Biochemist: Our starting design is a 94-residue minibinder against a DUF86 domain-containing protein from Thermococcaceae.

Target: MIALVEESLRLIEKNFPETFEEFKSLGLAKDGMYKRLEFSIQLLLDELSKIRKDLSEEPVFSYGDIIKELHEKGVLSDDAKEKVDFLIQLREILIYNYDLLSDEIAFRNMKEYINTIREVLSAVTTYLEETK

Starting design: MMSGYELLDEFLTLAWRKAGASLEEGREVIRRTANRIVEKFGEERVERVLRGAASPEDLARRLTKLLEAVGAAAQYAPQIKAAAKELWRRLKEE

How does it sit?

Structural biologist: Every structure and binding effect here is computed, not measured. The binder's first helix and the following loop lie against target S102, E104, I105 and R108. Helix 2 reaches target F20, K24, D99 and L100, while helices 4 and 5 cover a largely hydrophobic stretch from target F86 to I105. Each candidate is compared with its parent, the best design so far.

Biochemist: Binder V70, in helix 4, touches target L100 and makes a backbone hydrogen bond to target N97; binder K92 has no steady contact. Does V70I with K92R weaken or strengthen binding?

Structural biologist: Neither; predicted binding is steady, and the parent stays. I70 keeps the backbone bond but loses the packing, which suggests that contact is dispensable.

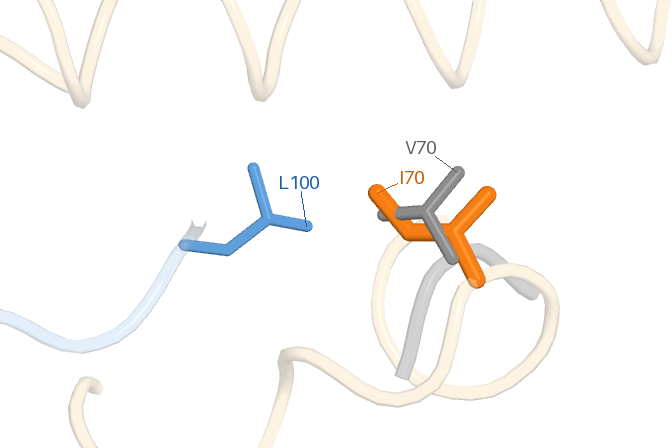
V70I beside target L100, with the old side chain gray, the new one orange and the target blue. Here and below, any dashes link polar atoms that lie close in one sampled model; the text follows the consensus of the predictions, so the two can differ.

Biochemist: Binder A77, in helix 5, rests on target F86. Is A77I better, worse or a tie?

Structural biologist: A predicted tie, so it isn't kept. Isoleucine touches the same ring, and its extra bulk finds no new partner.

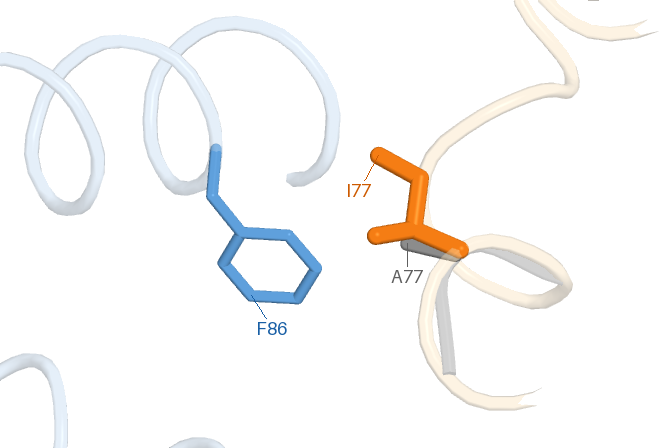
A77I beside target F86.

Biochemist: Binder Q75, in helix 5, lies against target I93 and L101 and hydrogen-bonds to the target backbone at L100 and S102. Is Q75S a downgrade?

Structural biologist: Yes, a large predicted downgrade. The binder can no longer be placed reliably. Serine is probably too short to reach the backbone groups that glutamine's amide holds.

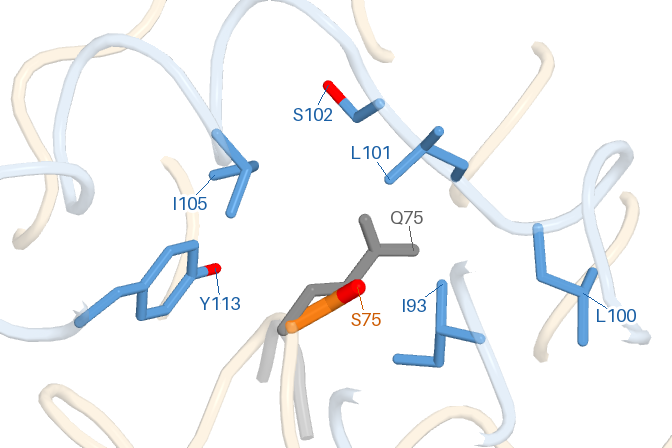
Q75S with target I93, L100, L101 and S102.

Biochemist: Binder W16, in helix 1, touches target S102 and I105; binder A74, in helix 5, touches target F86, Q89 and L90. What is the impact of W16L, A74M and Q75M together?

Structural biologist: Modelled binding strength decreases. L16 keeps only target I105, and M74 trades target Q89 for Y113 and T116. M75 still packs, and its backbone bonds to target N109 and Y113, but glutamine's hydrogen bonds are gone. That may contribute, though the edits can't be separated.

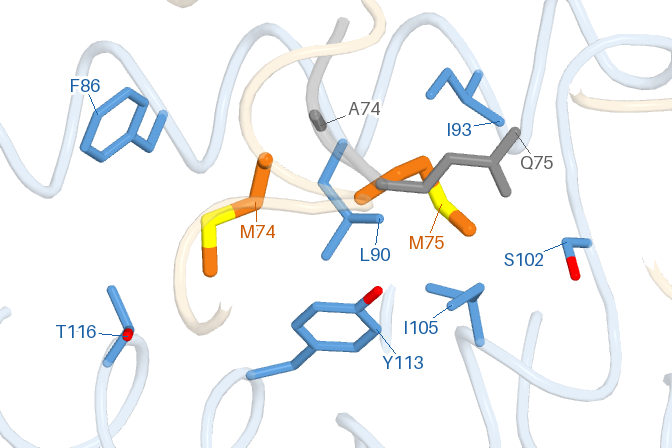
Q75M and A74M with target F86, L90, I93, S102 and Y113.

Biochemist: Binder E25, in helix 2, touches target F20 and forms a salt bridge with target K24. Does binding rise after E25Q?

Structural biologist: No, it is predicted to fall sharply, leaving no dependable pose. Glutamine is about the same size but neutral, which points to the charge as what matters.

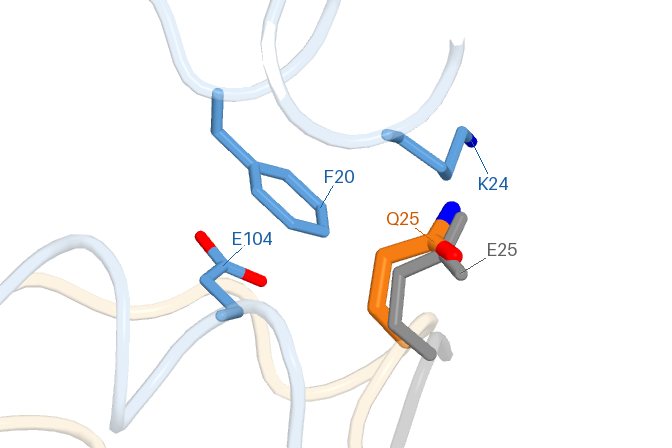
E25Q with target F20, K24 and E104.

Biochemist: Binder M1 at the terminus, T13 in helix 1 and L91 in helix 6 lack steady target contacts. Do M1G, T13S and L91M weaken or strengthen binding?

Structural biologist: Together they weaken predicted binding. Binder A19 loses target I105 and binder E25 loses target F20, while binder R32 and Q75 gain contacts. These indirect shifts don't clearly explain the result.

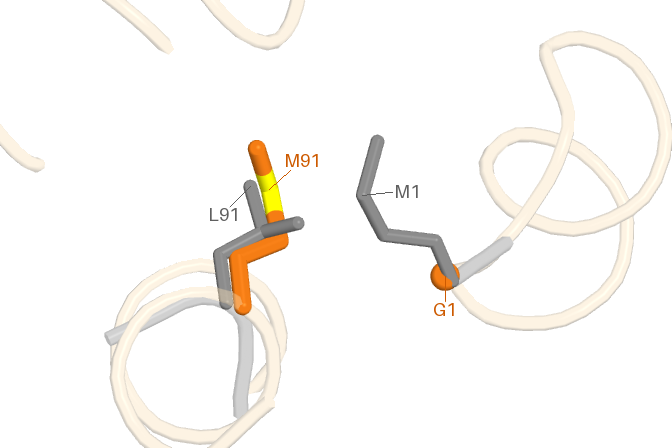
M1G and L91M, with the old binder laid onto the new pose and no target residue close enough to draw.

Biochemist: Binder R36, in helix 2, forms a salt bridge with target D99 and leans on target L100. How would you tag R36E: better, worse or tie?

Structural biologist: Far worse in the prediction, with no reliable placement. Reversing the charge likely turns attraction to that aspartate into repulsion.

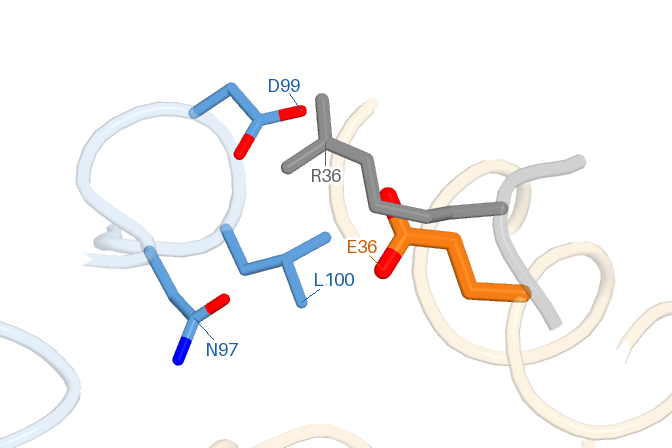
R36E with target N97, D99 and L100.

Biochemist: Take W16Y with V38L. The tryptophan lies on target S102 and I105, and the helix 2 valine has no regular partner. Should we consider this a downgrade?

Structural biologist: No, a large predicted upgrade, and both edits enter the parent. Y16 keeps the packing and adds a hydrogen bond to target S102. Binder V29 now touches that serine too, and binder E25 packs against target K24. Tyrosine's pairing of a ring with a hydroxyl is a plausible reason, but neither edit is tested alone.

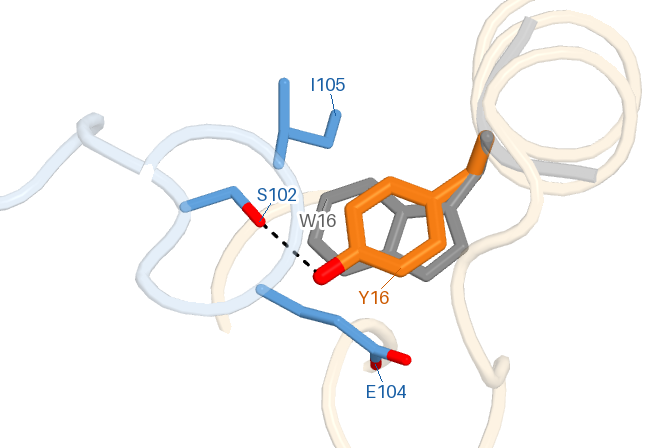
W16Y with target S102, E104 and I105.

Biochemist: Binder R32, in helix 2, hydrogen-bonds to the backbone of target D99, while binder V70 and A72 touch target L100. What do R32H, V70R and A72L do to binding strength?

Structural biologist: It is expected to decrease greatly, and the pose becomes uncertain. Histidine may fall short of the backbone, or the larger side chains may crowd target L100.

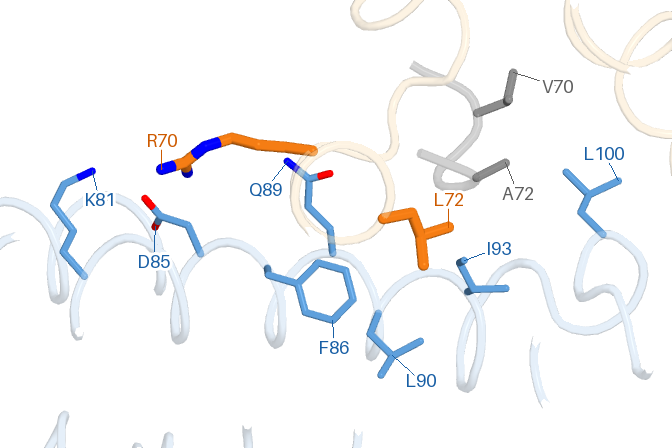
A72L and V70R laid onto the earlier design's pose, with target F86, Q89, I93 and L100.

Biochemist: Binder T33, in helix 2, grazes target L100; binder E68, in helix 4, touches and hydrogen-bonds to target Q89. Does binding rise after T33W with E68N?

Structural biologist: No, computed binding falls steeply. W33 lies against target N97 and L100 and bonds to the latter's backbone, but N68 hardly reaches target Q89. Binder Y16, A19 and V29 also lose packing. The bulky ring may displace its neighbours, or the shorter asparagine may cost a useful bond.

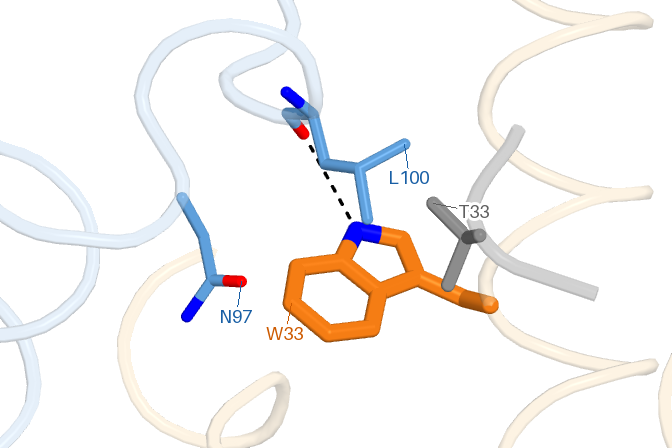
T33W with target N97 and L100.

Biochemist: Does E25D with E68P weaken or strengthen binding? Those glutamates hold target K24 and Q89, respectively.

Structural biologist: It weakens predicted binding greatly. D25 keeps the salt bridge but sits near the like charges of target E21 and E104. P68 touches target Q89 without the hydrogen bond, and proline may distort helix 4. Either edit could be responsible.

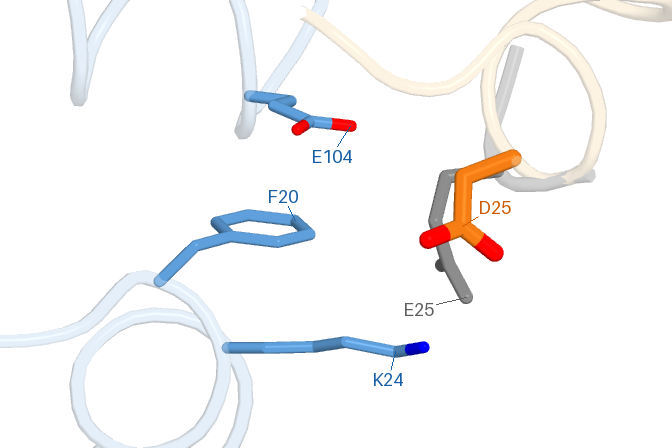
E25D with target F20, K24 and E104.

Biochemist: Binder Q79, in the loop after helix 5, makes no lasting target contact. Is Q79Y better, worse or a tie?

Structural biologist: Better, as modelled, and it joins the parent. Y79 hydrogen-bonds to target N109, probably because the longer, rigid side chain spans a gap that glutamine doesn't.

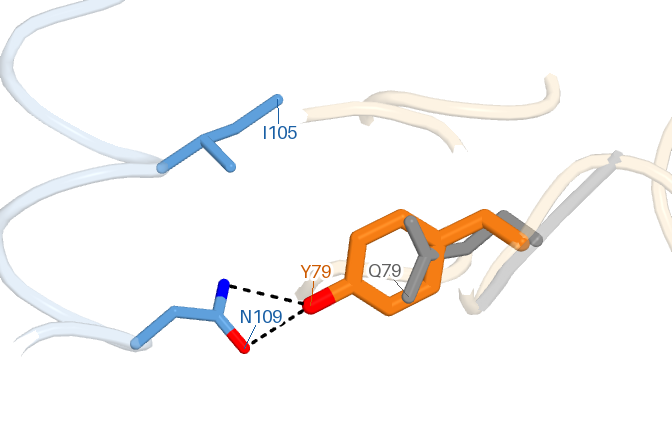
Q79Y with target I105 and N109.

Biochemist: Binder K18 and K40, in helices 1 and 2, have no steady target partners. Is K18E with K40R a downgrade from the parent?

Structural biologist: No, essentially a lateral move in the prediction, so the parent stays. Neither new residue engages the target, which fits.

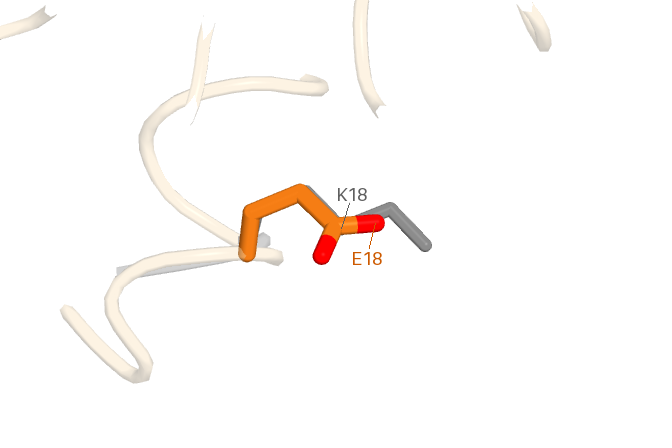
K18E, with no target residue near enough to draw.

Biochemist: Binder E68 bonds to target Q89, and binder A72, in helix 5, touches target L100. What is the impact of E68N with A72W?

Structural biologist: Predicted binding strength drops a long way. W72 reaches target L100 and L101, and binder R36 gains a bond to target N97, but N68 only brushes target Q89. Both candidates with E68N fare badly, though each also adds a tryptophan that could be at fault.

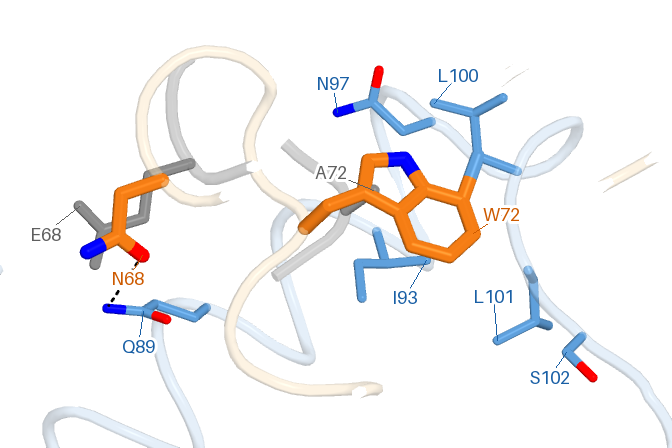
A72W and E68N with target Q89, N97, L100 and L101.

Biochemist: Binder A74 nestles against target F86, Q89 and L90. Does binding rise after A74F alone?

Structural biologist: No, modelled binding falls. The ring adds target I93 and Y113, but binder E68 loses its hydrogen bond, binder A72 loses target L100, and binder Q75 loses target I93. The bulk seems to push neighbours off their partners.

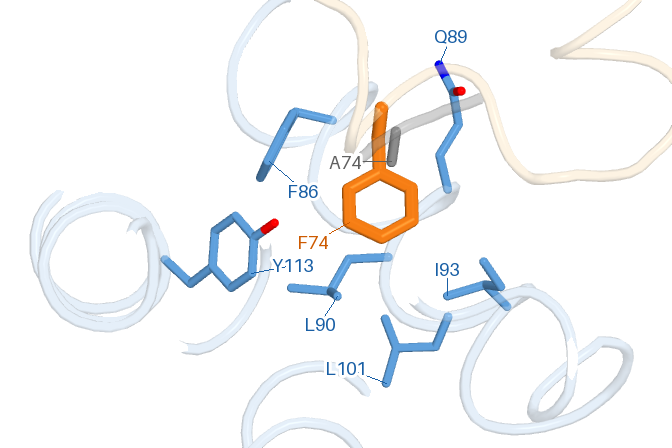
A74F with target F86, Q89, L90, I93 and Y113.

Biochemist: Binder A21, in the loop after helix 1, touches target E104, and binder R32 bonds to the backbone of target D99. Do A21H and R32H weaken or strengthen binding?

Structural biologist: They are predicted to weaken it severely. H21 hydrogen-bonds to target E104 and R108, but binder G20 loses its backbone bond to that arginine, and binder A19 and E68 lose contacts too. H32 scarcely meets target D99. The losses apparently outweigh the gains, though neither edit is isolated.

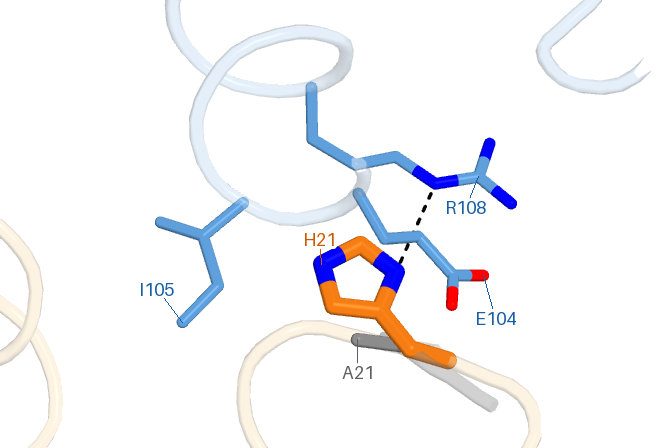
A21H with target E104, I105 and R108.

Biochemist: Binder R17, I30 and T64, in helices 1, 2 and 4, make no consistent target contact. Better, worse or tie for R17E, I30R and T64R together?

Structural biologist: Better by prediction, and all three carry forward. None gains a steady contact, and binder Y16 loses its packing against target S102, so the contacts don't explain the gain.

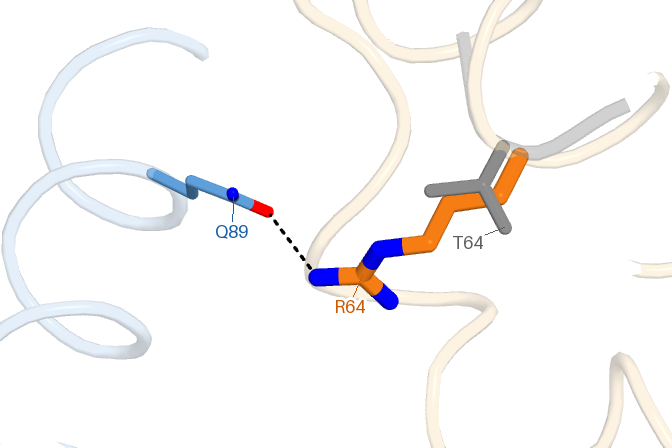
T64R with target Q89.

Biochemist: Binder R32 still holds the backbone of target D99, and binder A74 still meets target F86, Q89 and L90. Is R32P with A74L a downgrade?

Structural biologist: Yes, a large computed downgrade. L74 keeps alanine's partners, but P32 loses the hydrogen bond, and binder V70 comes off target L100. Proline may also disrupt helix 2, and leucine's bulk could contribute.

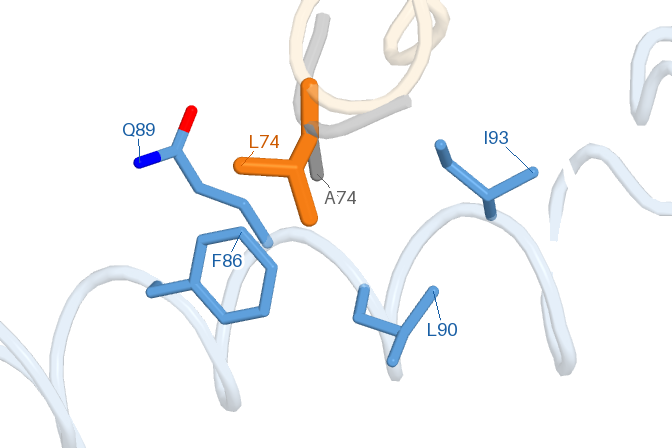
A74L with target F86, Q89, L90 and I93.

Biochemist: Which design comes out best overall?

Structural biologist: The one carrying W16Y, R17E, I30R, V38L, T64R and Q79Y. It is predicted to bind far better than the start, with a confidently modelled interface.

Final design: MMSGYELLDEFLTLAYEKAGASLEEGREVRRRTANRILEKFGEERVERVLRGAASPEDLARRLRKLLEAVGAAAQYAPYIKAAAKELWRRLKEE

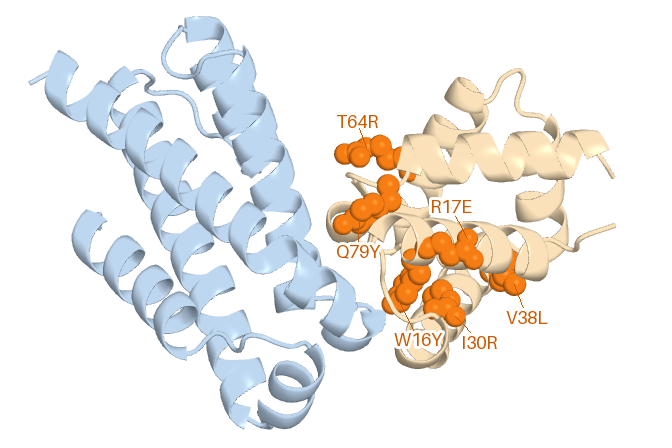
The whole final complex, with the target pale blue, the binder pale orange and side chains that differ from the start as orange spheres.

Biochemist: So what does this target want from a binder?

Structural biologist: The predictions favor polar anchors with suitable charge and reach. Single edits make the clearest case for binder E25 opposite target K24, binder R36 opposite target D99, and binder Q75 against the target backbone at L100 and S102. They also favor binder Y79 bonding to target N109. Combined edits suggest, less firmly, binder Y16 for target S102 and I105, binder R32 for the backbone of target D99, and binder E68 for target Q89.

Against the hydrophobic surface of target F86, L90 and L100, the predictions favor a small residue at binder position 74, and perhaps 72, while 70 and 77 tolerate isoleucine without benefit. They argue against neutralizing, reversing or shortening the anchors, and probably against proline in the interface helices. They also disfavor bulky side chains that win contacts of their own while their neighbours lose theirs.